An antibody Fv against a DUF1488 protein from Ancylobacter

The starting design was an antibody Fv whose loops sat over a surface loop, and the helices on either side of it, in a DUF1488 domain-containing protein from Ancylobacter.

Target sequence: MTLHHSAKPPEDINDRKAIRFFFRGDEDIVECLVGWDALERLENSPLDSRADRMARFEQHRLLIEAAALRKMEKASTDERPLTLDAQDVLEGPVA

Starting design: VH: QVQLVQSGAEVKKPGSSVKVSCKASGGTLSNRAIHWVRQAPGQGLEWIGRIEADDGDTNYNQKFKGRATITADKSTSTAYMELSSLRSEDTAVYYCARKSRSRTSSGYYWGQGTLVTVSS VL: QIQLTQSPSSLSASVGDRVTITCSASSSIIAVYWYQQKPGKAPKAWIYYTSNLESGVPSRFSGSGSGTDYTLTISSLQPEDFATYYCQQAKGLTLTFGGGTKVEIK

Modelled complex:
């Protein structure tokens, strides 16, 4: 499965407490949410502002997209938007 | 060195409103959240709400929804907190605070505080 | 909604004593901040991200913890450490404070 960035920019969504981003799967564009808690766990430090959350997302974007791919390939989820929590991003890359 | 400088003490009557200012001296409000916190005499700290100065996005403690209004003016690097329908229980020192972005300090900086006294 | 419970609410101790203040969260959090506040003054940032001392904080102060349980420790209490100490967390868009611990020098 090949991942590509969508042209749509990521967006910090207060009501969902998550950053929305898009990537291209094998046959579709996948809408994803990565929770603010997951972003905090990536560096074990709290985030305060939108700018800080967006910066941490961009710094870890490849890891977050890899986590989205792992979750999407699990047979148990067709969830959309695909939601990533702290456990999802801390699982580590697929060997 | 960025400092948060607040407006001076105020004495208000019940039922009126107060607007406290918080100016970022030596810096800017851009890319920052400004928080407002109060402390009644002899009491602990109570969060009122916050604002993202770049887009005006706000969030409030439910206790203050409908009475507190937080705004920001990027051109003057100043945030404001207005509290309406004042009661004697609103007597407190009001603080603004924002997070440091230093690599060696990521705590919150606080303004010097503004005493608001509500009495008849 | 995260609640922070500080313990004890007050204590008296002698100069040189080891003092431990606890901060317990109602659910798991990433880190806490600690503040020192002296009468008539704004709270002063003291420890950030659980264990990192702010500039100018004496090395007799330390912080530790994870999950729901966090501590601030003063290894050898000094007269200037008389203050109220608050823990704080910042999950999502809100700040939550503990009720404070007043430290009095005996």
């Amino acid at each position: 499965m090949t991942l590509h960035h969508s042209a749509k920019p990521p967006e910090d969504i207060n009501d969902r407490k998550a950053i929305r981003f898009f990537f291209r799967g094998d046959e579709d564009i996948v809408e994803c949410l990565v929770g603010w808690d997951a972003l905090e766990r990536l560096e074990n430090s709290p985030l305060d502002s939108r700018a800080d959350r967006m910066a941490r997302f961009e710094q870890h974007r490849l890891l977050i997209e890899a986590a989205a791919l792992r979750k999407m390939e699990k047979a148990s989820t067709d969830e959309r938007p695909l939601t990533l929590d702290a456990q999802d991003v801390l699982e580590g890359p697929v060997a | 060195q960025v400092q948060l400088v607040q407006s001076g003490a105020e004495v208000k009557k019940p039922g009126s409103s107060v607007k406290v200012s918080c100016k970022a001296s030596g810096g800017t409000l851009s890319n920052r959240a400004i928080h407002w916190v109060r402390q009644a005499p002899g009491q602990g700290l109570e969060w009122i709400g916050r604002i993202e100065a770049d887009d005006g996005d706000t969030n409030y403690n439910q206790k203050f929804k409908g009475r507190a209004t937080i705004t920001a003016d990027k051109s003057t690097s100043t945030a404001y907190m207005e509290l309406s329908s004042l009661r004697s229980e609103d007597t407190a020192v009001y603080y603004c605070a924002r997070k440091s972005r230093s690599r060696t300090s990521s705590g919150y900086y606080w303004g010097q505080g503004t005493l608001v006294t509500v009495s008849s | 909604q995260i609640q922070l419970t500080q313990s004890p609410s007050s204590l008296s101790a002698s100069v040189g004593d080891r003092v431990t203040i606890t901060c317990s969260a109602s659910s798991s959090i990433i880190a806490v901040y600690w503040y020192q506040q002296k009468p008539g003054k704004a709270p002063k940032a003291w420890i950030y991200y659980t264990s990192n001392l702010e500039s100018g904080v004496p090395s007799r102060f330390s912080g530790s913890g994870s999950g729901t349980d966090y501590t601030l420790t003063i290894s050898s209490l000094q007269p200037e450490d008389f203050a109220t100490y608050y823990c704080q967390q910042a999950k999502g868009l809100t700040l939550t404070f503990g009720g404070g611990t007043k430290v009095e020098i005996k």

Residues are numbered sequentially along each chain. The target loop ran from Asn44 to Ser49, with its Pro46 against VL Tyr33 and Tyr49 and its Asp48 hydrogen-bonded to VH His35 and Tyr108. VH formed salt bridges to target Arg50 and Asp52 in one helix, while VL met target Trp36, Asp37 and Arg41 in the other. All structures and effects described here came from computational prediction, and none was measured. Each step modified the best design so far, called the parent.

The first step, VH Lys99Leu in CDR-H3, outperformed the start in silico by a wide margin. Lysine had hydrogen-bonded to the backbone of target Pro46 and rested against Asp48. Leucine lay along target Pro46, Leu47 and Asp48, and VL Tyr49 gained a hydrogen bond to target Glu40. Covering this partly nonpolar stretch was probably worth more than the lysine's bond. Leu99 was kept.

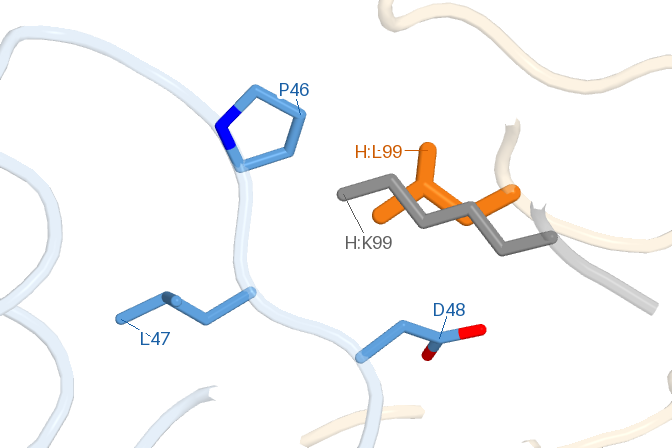
VH Lys99Leu beside target Pro46, Leu47 and Asp48, with the old side chain gray, the new one orange and target residues blue. Each close-up shows one of several predicted models, with close polar atoms joined by dashes; only those that persist from model to model count as bonds in the text.

Pairing VH Arg50His with VL Tyr49Thr gave a variant that greatly underperformed in silico. In the parent, the arginine had bonded to the backbone of target Asp48, and the tyrosine had spanned target Glu40, Asn44, Ser45 and Pro46. Shorter side chains may have fallen short of these partners, but the variant could not be placed reliably, and neither replacement could be blamed alone.

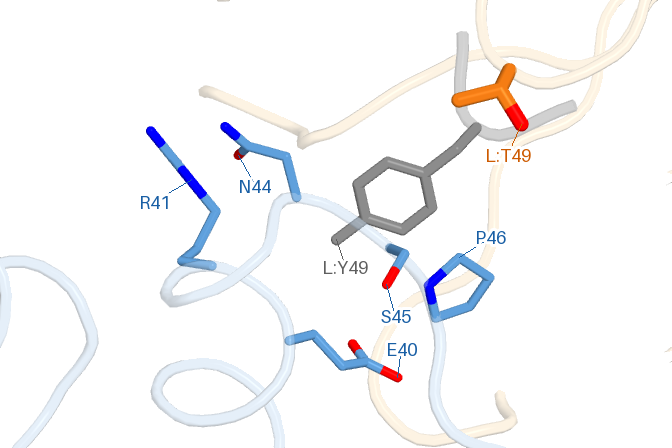
VL Tyr49Thr with target Glu40, Arg41, Asn44, Ser45 and Pro46.

VH Asp57Glu, in CDR-H2, roughly matched the parent in silico. The longer acid kept the hydrogen bond to target Asn14 and added a salt bridge to target Arg50. The extra contact brought no clear benefit, so the parent stood.

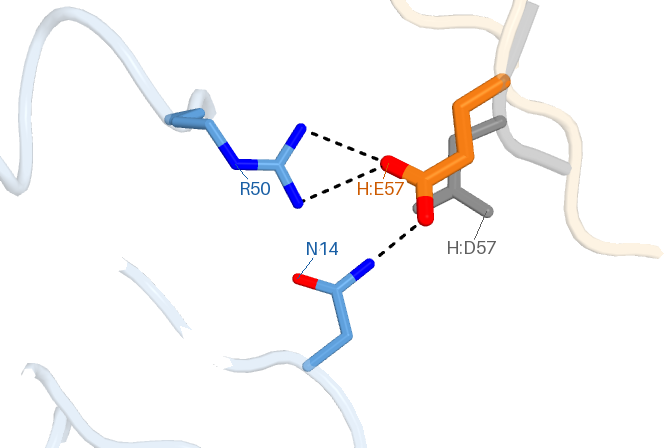
VH Asp57Glu with target Asn14 and Arg50.

With VL Ile30Asn in CDR-L1, the computed result was about level. Isoleucine had leaned on target Asp37, whereas asparagine hydrogen-bonded to that residue's backbone and to target Glu40, and touched Arg41. New polar bonds must repay the cost of displacing water, which may explain the tie. The replacement was set aside.

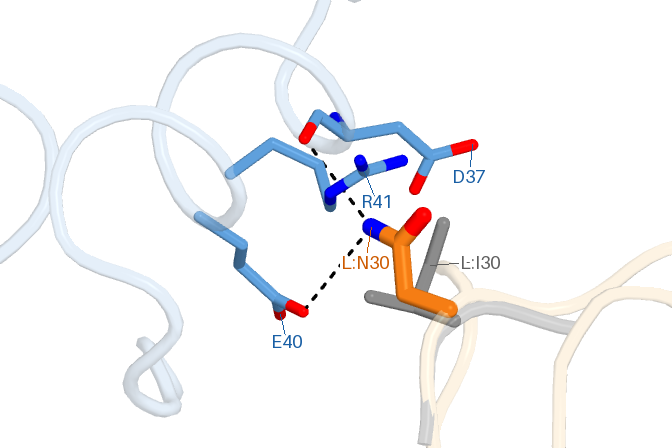
VL Ile30Asn with target Asp37, Glu40 and Arg41.

Next, VH Glu52Asn in CDR-H2 underperformed severely in silico. Glutamate had lain against target Ser49 and hydrogen-bonded to the backbone of target Arg50. No trustworthy complex emerged for asparagine. An acid suits the exposed backbone amides at the start of a helix, so the loss of charge, reach or both plausibly mattered.

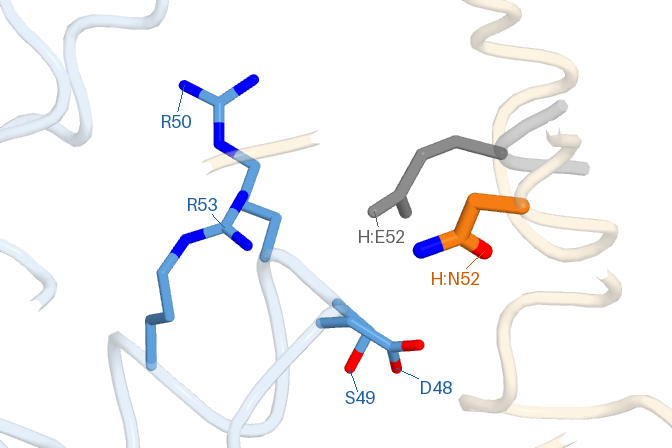
VH Glu52Asn with target Asp48, Ser49, Arg50 and Arg53.

VH Leu99Arg underperformed the parent in silico by a large margin. The leucine had covered target Pro46 through Asp48, and with arginine the Fv's placement became uncertain. Since lysine had also trailed leucine, this site seemed to prefer a compact nonpolar side chain to a long cation, despite the nearby acid.

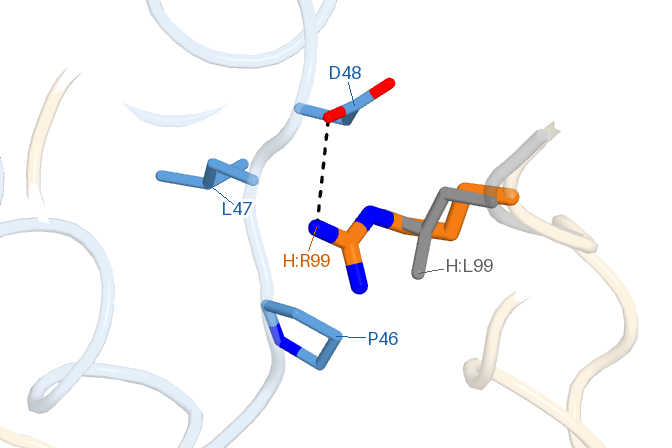
VH Leu99Arg with target Pro46, Leu47 and Asp48.

The combination of VH Glu52Thr, VH Asp57Trp and VL Tyr49Met heavily underperformed in silico. It removed side chains that had hydrogen-bonded to the target's Arg50 backbone, Asn14 and Glu40, respectively, and yielded no dependable model of new contacts. Losing Glu52 was a reasonable suspect, given the asparagine result, but the three effects could not be separated.

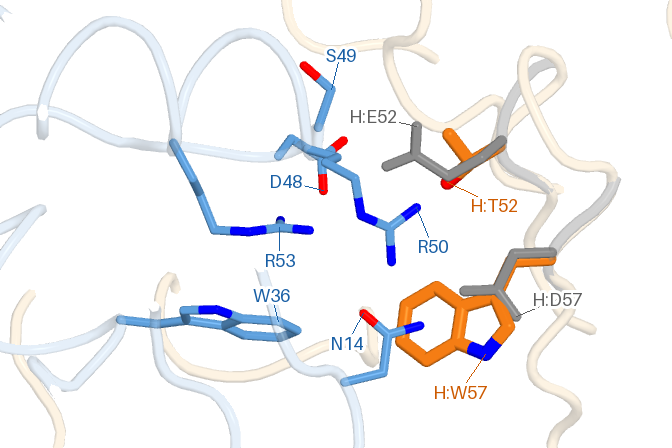
VH Glu52Thr and Asp57Trp laid onto the parent's pose, with target Asn14, Trp36, Ser49, Arg50 and Arg53.

VH Asn59Asp, in CDR-H2, outperformed in silico and became the parent. Asparagine had made no consistent contact, while aspartate formed a salt bridge with target Lys17 on a strand. Nearby, VH Arg50 traded its bond to the target Asp48 backbone for contacts with target Asn14 and Trp36. Adding a complementary charge without adding bulk likely drove the gain.

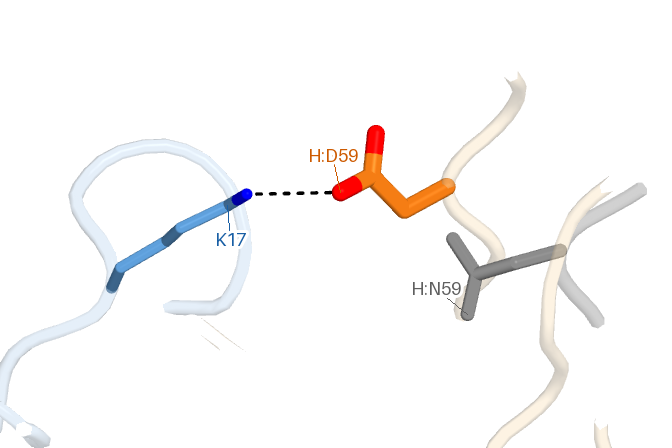
VH Asn59Asp with target Lys17.

Two CDR-H1 replacements, VH Asn31Phe and His35Lys, together underperformed in silico. Phenylalanine preserved the backbone hydrogen bond to target Ser49 and the contact with Ala51. Lysine made a salt bridge to target Asp48, which histidine had only grazed in this parent. Elsewhere, VH Arg50 left target Trp36 and VL Tyr49 lost its bond to target Glu40. The new charge pair did not rescue the combination.

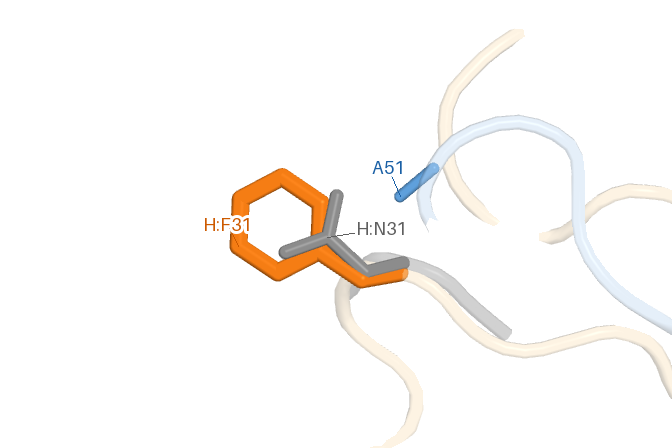
VH Asn31Phe with target Ala51.

In CDR-L3, VL Lys91Tyr underperformed the parent in silico. Both side chains rested on target Asp37, and VH Asp57 slipped off target Asn14. A bulky ring may have been a poor partner for the acid, though the contacts offered no clear explanation.

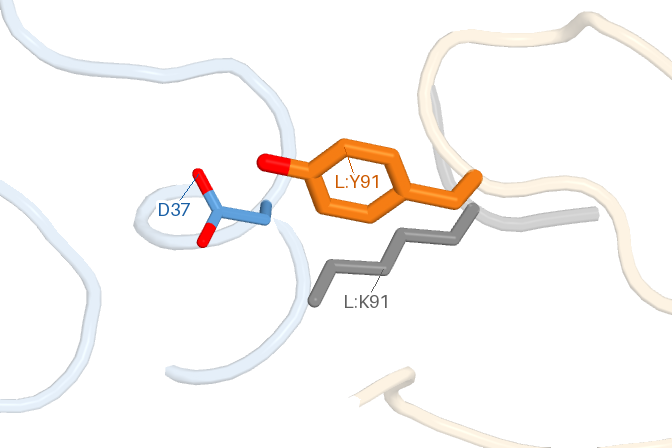
VL Lys91Tyr with target Asp37.

A step combining VH Asp57Glu, VL Ile30Asn and VL Leu93Gly outperformed in silico, and all three were carried forward. Glu57 kept the aspartate's contacts with target Asn14 and Arg50, and Asn30 again hydrogen-bonded to the target's Asp37 backbone and Glu40. Leu93 had pressed on target Trp36 and Asp48, whereas glycine only brushed Trp36. Meanwhile VH His35, Glu52 and Leu99 gained contacts along the target loop.

The first two replacements had been neutral alone on an earlier parent. Removing the leucine may therefore have let the loop settle closer to VH, but a joint effect was also possible.

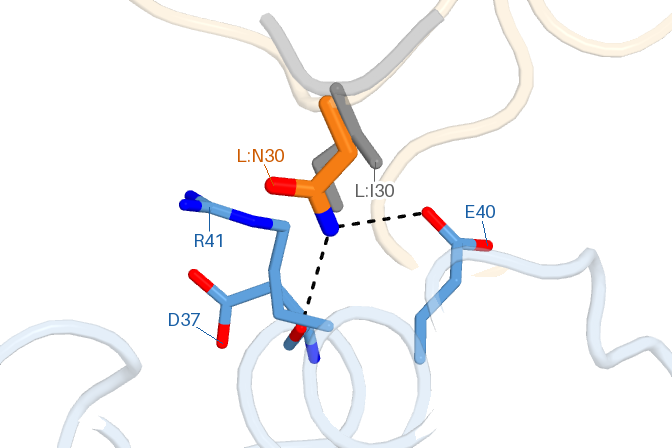
VL Ile30Asn beside target Asp37, Glu40 and Arg41.

VH Arg32Ser with VL Lys91Ser outperformed that parent in silico and succeeded it. VH position 32 hardly reached target Ser49 either way. VL Ser91 hydrogen-bonded to target Asp37, which lysine had by then only skimmed. VH Arg50 also no longer sat near the like-charged target Arg53, although VL Tyr49 lost its bond to target Glu40. The serine bond and reduced repulsion could both have helped, and neither replacement was tested alone.

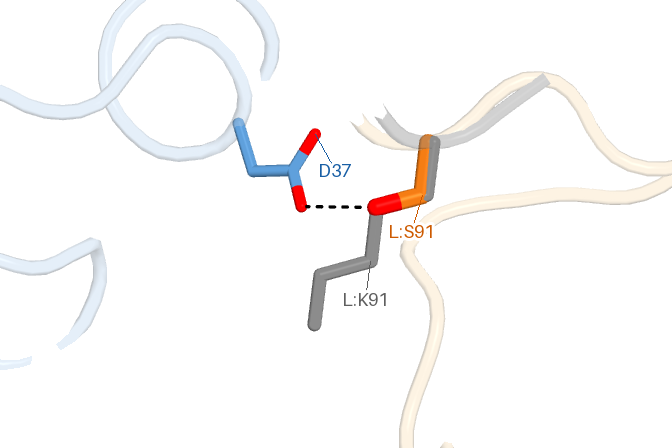
VL Lys91Ser with target Asp37.

On its own, VH His35Arg underperformed in silico. Histidine had nestled against target Asp48 and hydrogen-bonded to it. Arginine formed a salt bridge there, but VH Tyr108 lost its bond to the same acid, and VH Ala33 and Glu52 came away from target Ser49. A long cation apparently disturbed the surrounding fit, consistent with the earlier variant carrying lysine here.

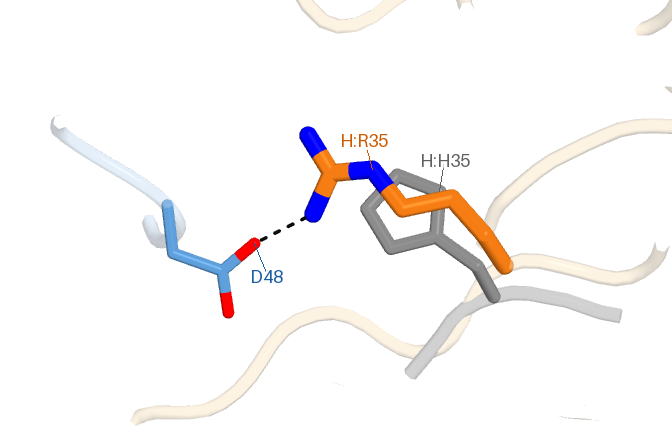
VH His35Arg with target Asp48.

When VH Asn31Pro, VH Glu52Asp and VL Tyr49Ile were combined, the design sharply underperformed in silico. Proline still touched target Ala51 but lost the backbone bond to Ser49. Aspartate held the target Arg50 backbone yet lacked the salt bridge that glutamate now made to target Arg53. Isoleucine scarcely met target Asn44 and Ser45, where tyrosine had also covered Glu40 and Pro46. Each replacement gave something up, so the cost may have been shared.

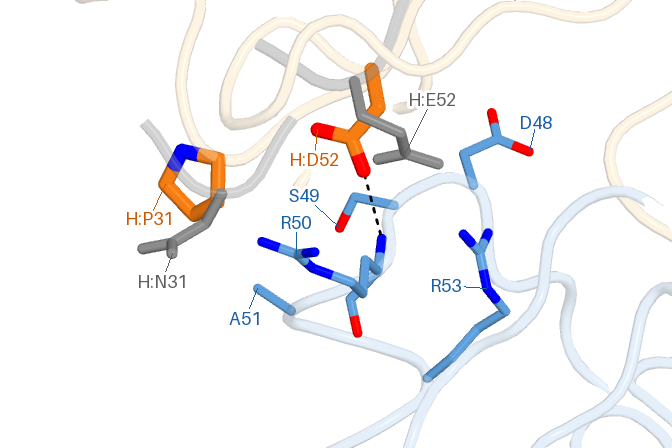
VH Glu52Asp and Asn31Pro with target Asp48, Ser49, Arg50, Ala51 and Arg53.

VH Ser32Arg, VL Asn30Leu and VL Ser91Ala underperformed in silico as a group. The restored arginine stayed at the fringe of target Ser49. Leucine lay against target Asp37, Glu40 and Arg41 without asparagine's hydrogen bonds, and alanine lost serine's bond to Asp37. Although VL Tyr49 regained its bond to target Glu40, the result suggested that this charged helix was better served by small polar partners.

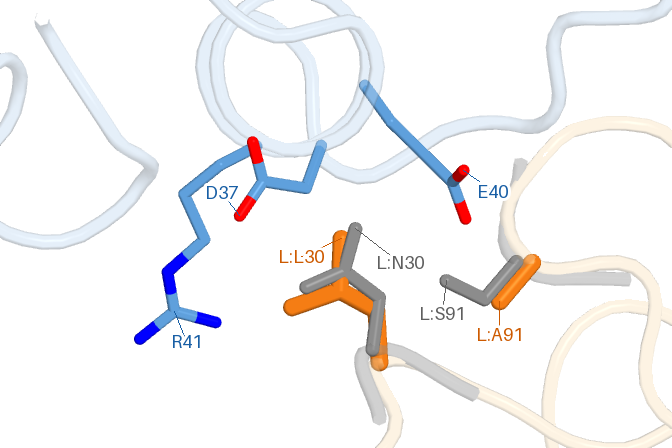
VL Asn30Leu and Ser91Ala with target Asp37, Glu40 and Arg41.

A variant carrying VH Asp54Leu and VL Gly93Asp underperformed in silico. VH position 54 went from a glancing contact with target Ala51 to no stable one. The new VL aspartate pressed on target Trp36 and Asp48, and VH His35 lost its bond to Asp48. Crowding one acid against another was a plausible cause, though the leucine could have contributed.

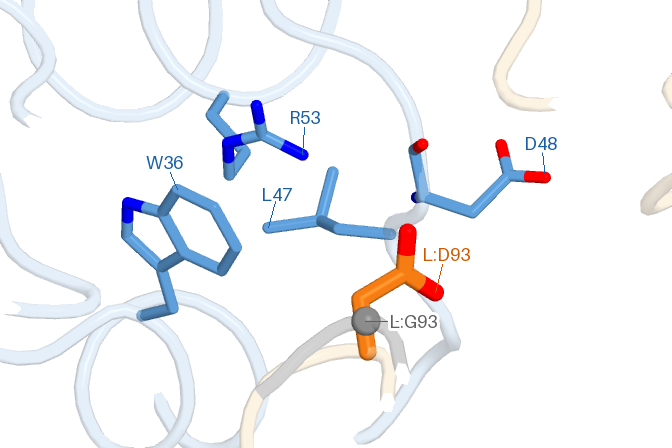
VL Gly93Asp with target Trp36, Leu47, Asp48 and Arg53.

The best design overall came from the twelfth step and far outperformed the start in silico, with a confidently predicted interface. It carried VH Arg32Ser, Asp57Glu, Asn59Asp and Lys99Leu, plus VL Ile30Asn, Lys91Ser and Leu93Gly.

Final design: VH: QVQLVQSGAEVKKPGSSVKVSCKASGGTLSNSAIHWVRQAPGQGLEWIGRIEADDGETDYNQKFKGRATITADKSTSTAYMELSSLRSEDTAVYYCARLSRSRTSSGYYWGQGTLVTVSS VL: QIQLTQSPSSLSASVGDRVTITCSASSSINAVYWYQQKPGKAPKAWIYYTSNLESGVPSRFSGSGSGTDYTLTISSLQPEDFATYYCQQASGGTLTFGGGTKVEIK

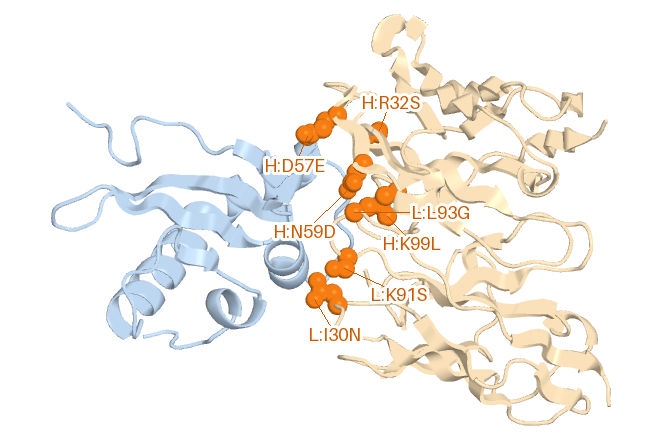
The whole final complex, with the target pale blue, the binder pale orange and side chains that differ from the start as orange spheres.

Against this target, the predictions favored a close fit around the central loop: leucine at VH 99 over target Pro46 and Leu47, a broad tyrosine at VL 49, and VH His35 and Tyr108 hydrogen-bonding to target Asp48. They favored acids in CDR-H2, especially VH Glu52 at the start of the target helix and VH Asp59 opposite target Lys17, with VH Asp55 and Glu57 facing target Arg50. On the less direct evidence of combined replacements, they preferred small polar side chains at VL 30 and 91, near target Asp37 and Glu40, and glycine at VL 93.

The predictions disfavored long cations at VH 35 or 99, a ring at VL 91, and variants that shortened VH Glu52, replaced VL Tyr49 or put an acid beside target Asp48. A new salt bridge was no guarantee of better predicted binding, particularly when it came at the expense of neighboring contacts.